Biochemist: The target is a YlbF/YheA/YmcA-family cell fate regulator from Clostridiaceae, and the binder is a nanobody.
Target sequence: MKYIDIANELGREMSNSKEYIRLCEAEKNFKRDKEASELISKFKEKQKKLNLASQSNENINIIGNRAELSKLFTEIEENDIISELNTALKEFLIIKEKIYNEIEAYIKIKDEILSFNNNCGCSKGCGGCKK
Starting nanobody: QVQLQESGGGLVQAGGSLRLSCTASGRTSNLKSFGWFRQAPGKEREFVATVSISFEITDYADSVKGRFTISRDNAKNTVYLQMNSLKPEDTAVYYCAAAFGAFVPRRGDFNYWGQGTQVTVSS

In silico complex, binder last:
Amino acid sequence: MKYIDIANELGREMSNSKEYIRLCEAEKNFKRDKEASELISKFKEKQKKLNLASQSNENINIIGNRAELSKLFTEIEENDIISELNTALKEFLIIKEKIYNEIEAYIKIKDEILSFNNNCGCSKGCGGCKK
Amino acid sequence: QVQLQESGGGLVQAGGSLRLSCTASGRTSNLKSFGWFRQAPGKEREFVATVSISFEITDYADSVKGRFTISRDNAKNTVYLQMNSLKPEDTAVYYCAAAFGAFVPRRGDFNYWGQGTQVTVSS
Repeated sequence: MKYIDIANELGREMSNSKEYIRLCEAEKNFKRDKEASELISKFKEKQKKLNLASQSNENINIIGNRAELSKLFTEIEENDIISELNTALKEFLIIKEKIYNEIEAYIKIKDEILSFNNNCGCSKGCGGCKK
Repeated sequence: QVQLQESGGGLVQAGGSLRLSCTASGRTSNLKSFGWFRQAPGKEREFVATVSISFEITDYADSVKGRFTISRDNAKNTVYLQMNSLKPEDTAVYYCAAAFGAFVPRRGDFNYWGQGTQVTVSS
């Protein structure tokens, strides 16, 4: 009961953090930016076509198409909207991981206990037994 | 936090094929990219391939383009490297890597590393 209320408060604080707000803005900007999303879509389409063509015996210019994919990948890497999305995600996930580590430090169940059920010698009442 | 385990390495003749696997375990929900690197004796570790999980885009080192393919099995938290038309210069220890928080990874973005699996290509 109380710990559910605390978890709710933690969620609200995390959602109001500057790291989360930055991530939300980065995602919004990515969705709004046709150039960034079209670069990724164009790469995926050309990659799929090249994979399919390499399985068929078509005389497609495979070397030239791979060079074009490499150029598209460089454009994606250098795109400011995608770069901001990467940075914002990384910074928020660092915070999220720190919080989960703090919680787990108090409630971590040892692997030894969880491994009892891998070689279940118990009858039907053990649940989760696997044989 | 995250452990990566490679498998599928071995000895193969030039012109042959191998498929490497890497399975991620632990708190894997925040992994956004996988990659493969390799290190030959006396050489620096070099980039081989990467795949973005969310965008499903891939990149390859020039030396392996057209011969190697990186892919994933989402249901198994597993990434693969299909290596075709193998050459003696592909001989190396191959390392799986995973990136925390990088939708489109750069080579320095990989946070987690496997122990490596040996690939040996004989003439």
Every statement about binding here is read from predicted structures; nothing has been measured. Round one is Asn30Asp + Asn111Asp. Asn30, in CDR1, rests against the target's Leu93, while Asn111, late in CDR3, has no steady contact. Predict the direction in which the pair shifts affinity for the target.

Structural biologist: Upward; affinity likely rises, and both substitutions join the baseline. In the model, Asp30 keeps Leu93 and adds a salt bridge to the target's Lys96, and Asp111 forms one with Lys90. The likely reason is charge: two neutral side chains become acids beside lysines. The pair was tried together, so neither can claim the gain alone.

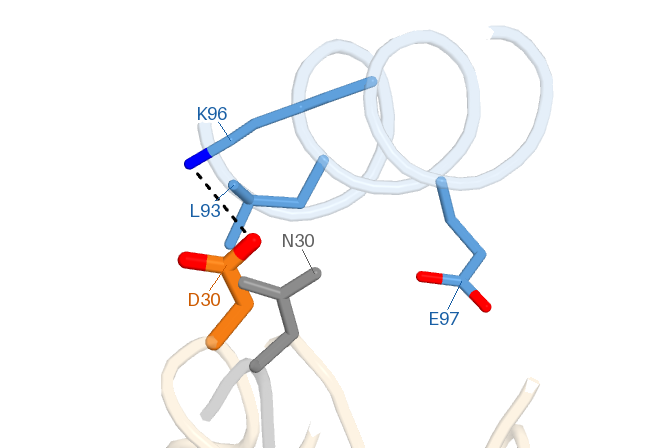
Close-up of Asn30Asp near the target's Leu93, Lys96 and Glu97, with the old side chain gray, the new one orange and the target's residues blue. Each close-up shows one of several predicted models, with close polar atoms joined by dashes; some don't hold up in repeat predictions, and the text doesn't count them.

Biochemist: Next, Ile57Tyr. Ile57 sits in CDR2, with its side chain against the target's Phe43. Gain, loss or no change from this one?

Structural biologist: Loss, and a large one by prediction, so the baseline keeps Ile57. Tyr57 still reaches Phe43 and also meets Phe73, but the whole pose shifts. Nearby, Phe55 loses Phe30 and Glu56 loses its salt bridge with Lys44. A plausible reading is size: the bulkier, more polar tyrosine doesn't fit where isoleucine did. More contacts from one side chain needn't mean a better interface.

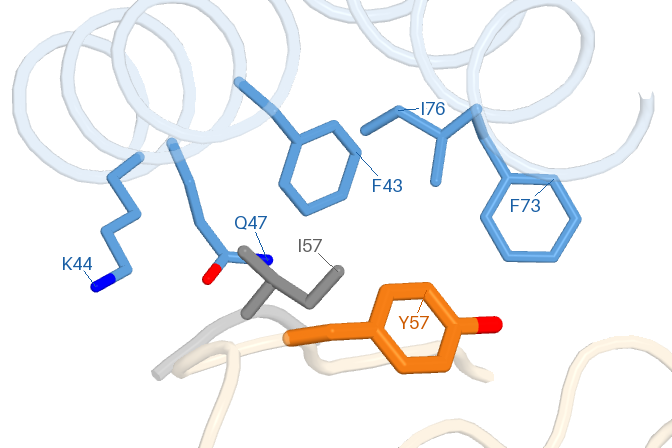
Close-up of Ile57Tyr with the target's Phe43, Lys44, Gln47, Phe73 and Ile76.

Biochemist: Now Gly101Ala in CDR3. Gly101 only grazes the target's Asn86 and Lys90. Rate it as positive, negative or null for affinity.

Structural biologist: Positive, most likely, and Ala101 enters the baseline. The new methyl group sits against Asn86. Phe100 gives up contacts with Lys90 and Glu97, and Thr50 gives up Phe73, yet the prediction still improves. Alanine probably helps by filling a little space, and it also tends to make a loop less flexible than glycine does.

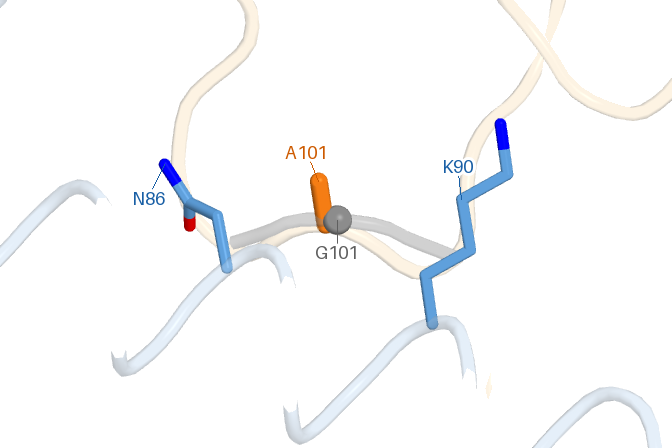
Close-up of Gly101Ala with the target's Asn86 and Lys90.

Biochemist: With Ala101 in place, Ile57Tyr can be asked again. Ile57 now touches the target's Ile40, Phe43 and Phe73. Before I put Ile57Tyr on the order sheet, tell me: does it hurt binding to the target?

Structural biologist: Yes, binding suffers badly in the prediction, and Ile57 stays. This time the model can't place Tyr57 with any confidence, so there are no new contacts to interpret. The result still agrees with the earlier one: a compact, greasy side chain seems to suit this spot better than a larger one carrying a hydroxyl.

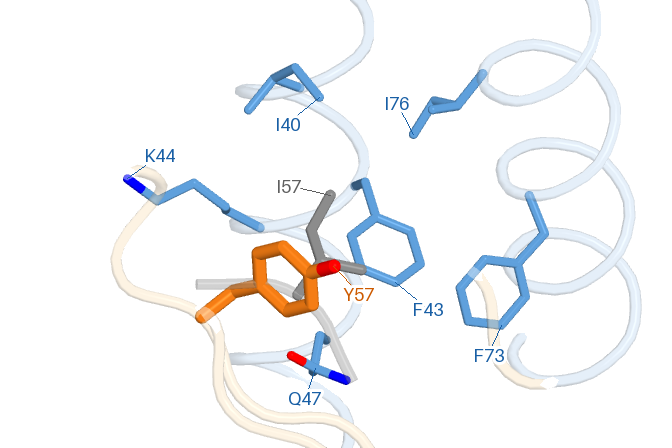
Close-up of Ile57Tyr, tried on the Ala101 baseline, with the target's Ile40, Phe43, Lys44, Gln47, Phe73 and Ile76.

Biochemist: Staying in CDR2, take Phe55Leu + Asp59Glu. Phe55 lies against the target's Phe30, Ile40 and Ile82, and Asp59 against Phe73. Which way does the pair move predicted affinity?

Structural biologist: Neither direction; affinity is likely unchanged, and the baseline stays as it was. Leu55 holds on to Phe30 and Ile40 but loses Ile82, while Glu59 still meets Phe73. Both swaps are conservative, one greasy residue for another and one acid for another, which probably explains the small effect. Opposing effects within the pair can't be excluded.

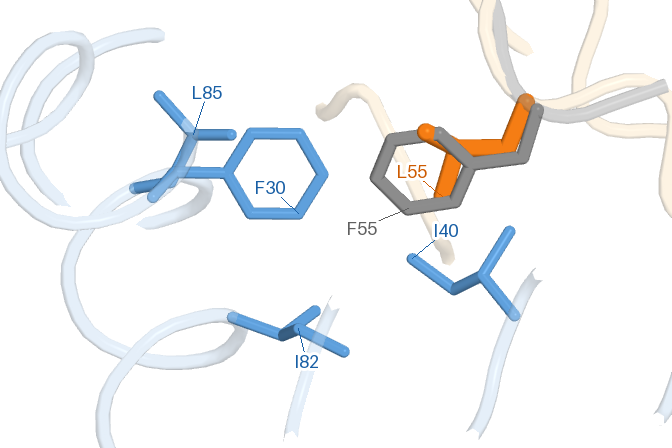
Close-up of Phe55Leu with the target's Phe30, Ile40, Ile82 and Leu85.

Biochemist: Phe103His is next, in CDR3. Phe103 lies among the target's Phe73, Ile76, Glu77 and Ile82, and its backbone hydrogen-bonds to Asn86. Gain, loss or no change?

Structural biologist: Loss, by prediction, so Phe103 remains. His103 keeps the backbone hydrogen bond but turns up against Leu85 and Leu89 instead, and Arg106 loses its contacts with Ser70 and Phe73. Histidine is aromatic too, but smaller and more polar, so it's probably a poorer match for a greasy surface.

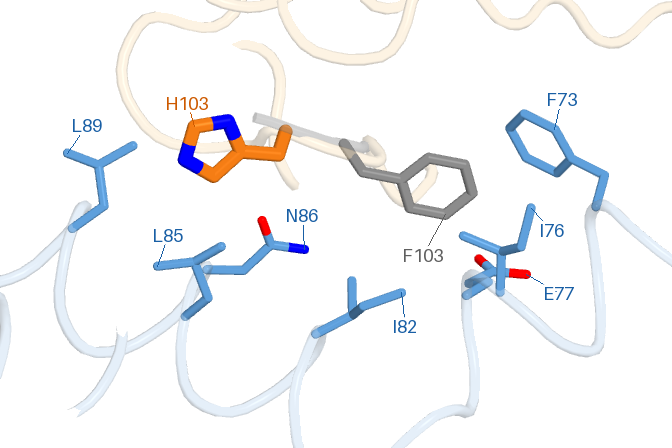
Close-up of Phe103His with the target's Phe73, Ile76, Glu77, Ile82, Leu85, Asn86 and Leu89.

Biochemist: Now Asp30Gly + Asp59Pro. Asp30 touches Leu93 and holds the salt bridge to the target's Lys96; Asp59 rests on Phe73. How would you rate the pair for affinity?

Structural biologist: Negative, most likely, and by a wide margin, so both aspartates stay. Gly30 has no side chain to offer, leaving only a faint touch on Leu93 and no salt bridge. Pro59 still meets Phe73. The lost charge pair is a reasonable suspect, but proline can also strain a loop, and the two changes weren't separated.

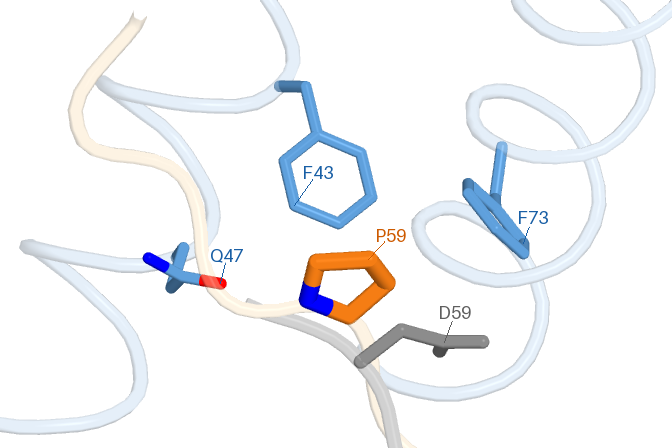
Close-up of Asp59Pro with the target's Phe43, Gln47 and Phe73.

Biochemist: Consider Ile57Tyr + Arg106Thr. Ile57 still touches Ile40, Phe43 and Phe73. Arg106, in CDR3, has a salt bridge to the target's Glu77, hydrogen bonds to Ser70 and Thr74, and contact with Phe73. Before this goes on the order sheet, does it hurt binding?

Structural biologist: Yes, predicted binding falls a long way, and the baseline is untouched. Neither new side chain gets a trustworthy position in the model. Threonine is short and uncharged, so it can't replace arginine's salt bridge. Still, Ile57Tyr alone already predicts a large loss, so this round says little about Arg106 itself.

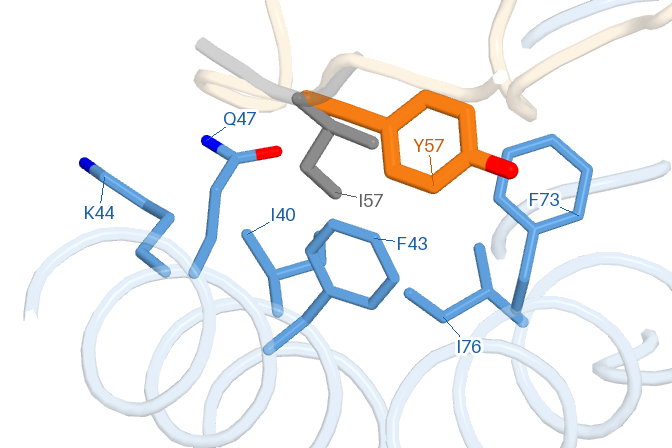
Close-up of Ile57Tyr from the pair with Arg106Thr, laid onto the earlier design's pose, with the target's Ile40, Phe43, Lys44, Gln47, Phe73 and Ile76.

Biochemist: Next, Glu56Asp + Pro105Lys. Glu56, in CDR2, has a salt bridge to the target's Lys44 and a backbone hydrogen bond to Gln47. Pro105, in CDR3, sits against Glu77. Predict the direction.

Structural biologist: Upward; affinity likely rises, and both changes are carried forward. Asp56 keeps the backbone bond to Gln47 but gives up Lys44, and Lys105 lies against Phe73. Elsewhere, Asp59 gains a hydrogen bond to Ser70. A lysine in an area with the acidic Glu77 may be favorable, though no salt bridge appears, and the contacts don't settle which substitution matters.

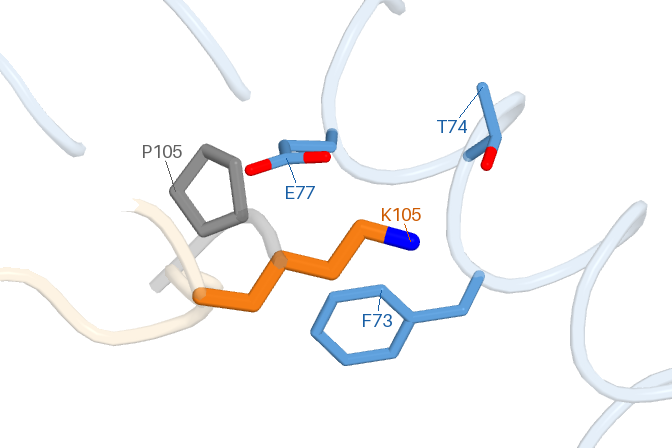
Close-up of Pro105Lys with the target's Phe73, Thr74 and Glu77.

Biochemist: On that new baseline, try Asp30Tyr + Arg106Tyr. Asp30 has Leu93 and the Lys96 salt bridge. Arg106 now makes only slight contact with the target's Glu77. Gain, loss or no change?

Structural biologist: Loss, and a large one in the prediction; Asp30 and Arg106 stay. Tyr30 actually touches more, reaching Leu93, Lys96 and Tyr100 with a hydrogen bond to Lys96, and Tyr106 sits against Glu77. But backbone hydrogen bonds from Thr58, Phe103 and Gly108 disappear. Swapping a charge pair for a neutral hydrogen bond may cost something, though the pair leaves the blame shared.

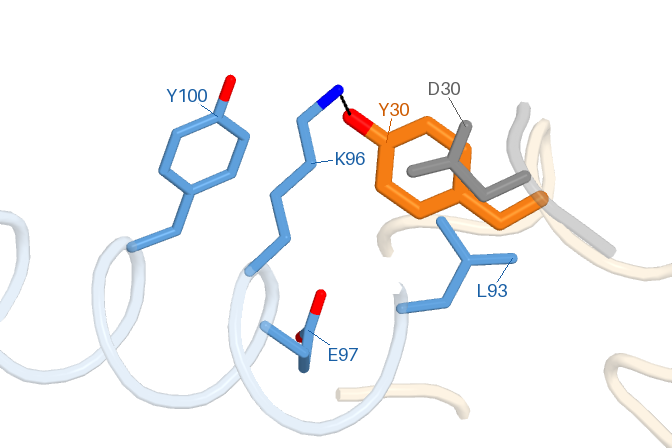
Close-up of Asp30Tyr with the target's Leu93, Lys96, Glu97 and Tyr100.

Biochemist: Then Arg27Val + Ile57Gln. Arg27, in CDR1, forms salt bridges with the target's Glu97 and Glu104, hydrogen-bonds to Asn101 and lies against Tyr100. Ile57 meets Ile40, Phe43, Lys44 and Phe73. Positive, negative or null?

Structural biologist: Negative, most likely, and strongly so; the baseline holds. The model gives neither new side chain a dependable place. Each swap goes against its surroundings: valine can't pair with two glutamates, and glutamine brings polarity to a greasy patch. Either could account for the drop.

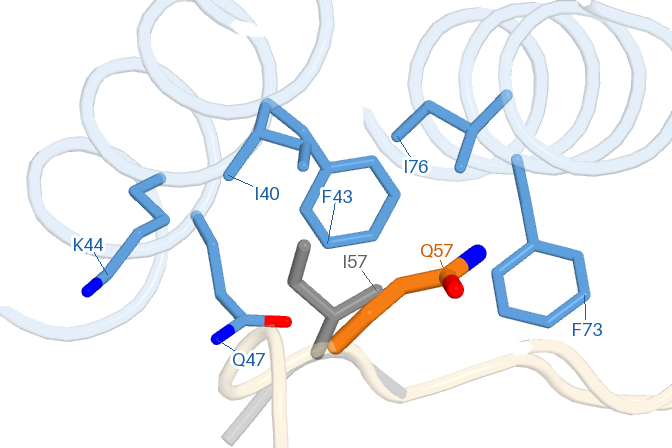
Close-up of Ile57Gln, laid onto the earlier design's pose, with the target's Ile40, Phe43, Lys44, Gln47, Phe73 and Ile76.

Biochemist: Here's Ile57Tyr + Ala102Phe. Ile57 has the same four neighbors, and Ala102, in CDR3, offers a backbone hydrogen bond to the target's Asn86. Does this pair hurt binding?

Structural biologist: Yes, by a large predicted margin, and neither change is kept. Phe102 keeps the bond to Asn86 and adds Leu85 and Leu89, but Tyr57 retains only Phe43 and Phe73. Asp56 and Asp59 also lose their hydrogen bonds to Gln47 and Ser70. Tyrosine's poor fit at 57 probably contributes, as before; the extra greasy contact from Phe102 doesn't rescue the pair.

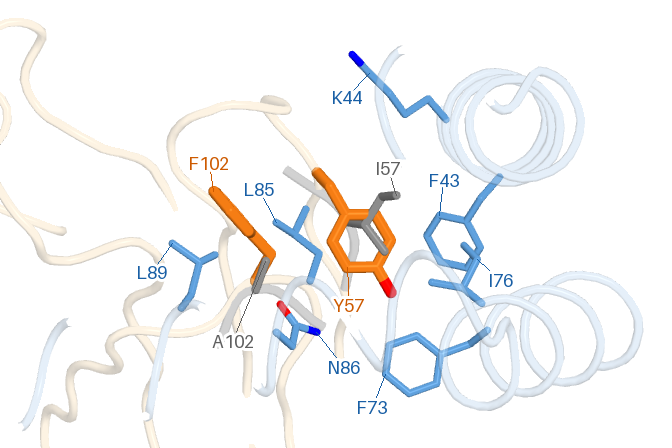
Close-up of Ile57Tyr + Ala102Phe with the target's Phe43, Lys44, Phe73, Ile76, Leu85, Asn86 and Leu89.

Biochemist: Back to CDR1 with Arg27Gly + Asp30Leu. Arg27 holds Glu97, Glu104, Asn101 and Tyr100; Asp30 holds Leu93 and Lys96. Which way does affinity go?

Structural biologist: Downward; affinity likely drops, so both charged residues stay. Gly27 is left with a faint touch on Tyr100, and Leu30 lies against Lys96 and Glu97. The simplest inference is that losing the salt bridges at both positions outweighs the leucine's new contacts, though their separate shares are unknown.

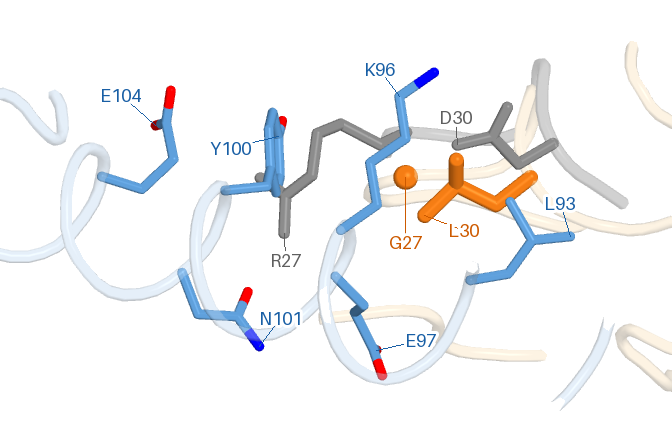
Close-up of Arg27Gly + Asp30Leu with the target's Leu93, Lys96, Glu97, Tyr100, Asn101 and Glu104.

Biochemist: Val104Leu + Asp109Tyr, both in CDR3. Val104 lightly touches the target's Phe73, Glu77 and Asn86, while Asp109 sits near Glu77, like charge beside like. Gain, loss or no change?

Structural biologist: Loss, by prediction, and the baseline stands. Leu104 makes the same light contacts as valine, and Tyr109 just brushes Lys90. Phe103 loses its backbone bond to Asn86, while Lys105 gains one to Glu77. Removing a like-charge clash might have been expected to help, so the contacts don't really explain this result.

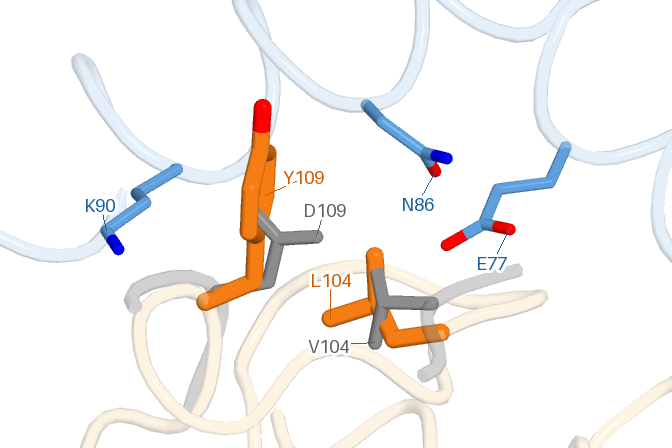
Close-up of Val104Leu + Asp109Tyr with the target's Glu77, Asn86 and Lys90.

Biochemist: And Asp30Tyr + Phe100Arg. Asp30 has its usual Leu93 and Lys96, and Phe100, in CDR3, covers the target's Leu93, Ile94 and Glu97. How do you rate it?

Structural biologist: Negative, most likely, with a large predicted drop; neither is adopted. Tyr30 keeps Leu93 and a hydrogen bond to Lys96 but not the salt bridge, and Arg100 keeps only Leu93. Trading a greasy aromatic for a charged side chain probably suits Leu93 and Ile94 poorly, but Asp30Tyr may share the blame.

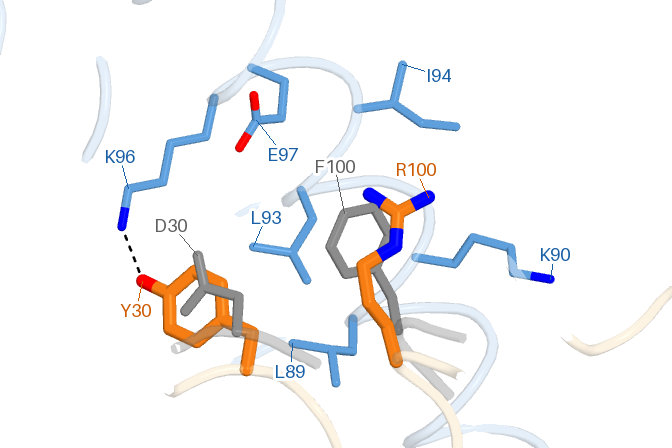
Close-up of Asp30Tyr + Phe100Arg with the target's Leu89, Lys90, Leu93, Ile94, Lys96 and Glu97.

Biochemist: So which design comes out on top?

Structural biologist: The baseline from the Glu56Asp + Pro105Lys round. It carries Asn30Asp, Asn111Asp, Gly101Ala, Glu56Asp and Pro105Lys, and is predicted to bind far better than the start.
Final nanobody: QVQLQESGGGLVQAGGSLRLSCTASGRTSDLKSFGWFRQAPGKEREFVATVSISFDITDYADSVKGRFTISRDNAKNTVYLQMNSLKPEDTAVYYCAAAFAAFVKRRGDFDYWGQGTQVTVSS

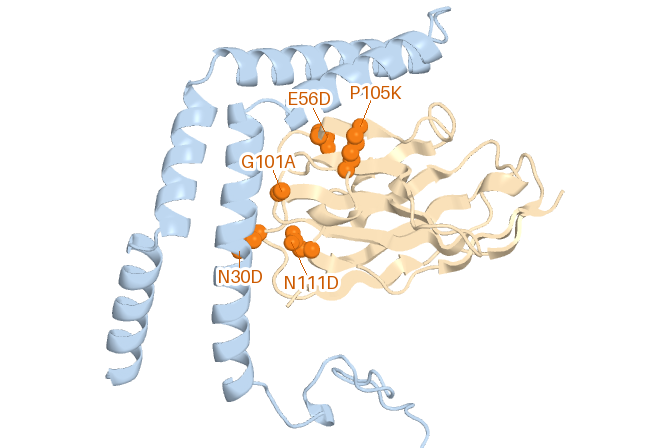
The whole final complex, with the target pale blue, the nanobody pale orange and the side chains that differ from the start shown as orange spheres.

Biochemist: What does this target want from a binder, then?

Structural biologist: The predictions favor greasy side chains in the middle and matched charges around them. At 57, keep isoleucine against Ile40, Phe43 and Phe73: tyrosine alone fails repeatedly, and glutamine fails in a pair. At 103, phenylalanine is favored over histidine. Position 55 seems to accept phenylalanine or leucine, and alanine at 101 beats glycine.

Biochemist: And the charges?

Structural biologist: Keep an acid at 30 for Lys96; glycine, tyrosine and leucine all appear in losing pairs. Asp111 facing Lys90 looks useful, and so does Arg27 facing Glu97 and Glu104, but neither was isolated. The same doubt covers Phe100 against Leu93 and Ile94, and the Asp56 and Lys105 pair. Avoid bulk or polarity at 57, and avoid giving up a charge pair just to gain surface contact. Counting contacts alone would have misjudged several of these rounds.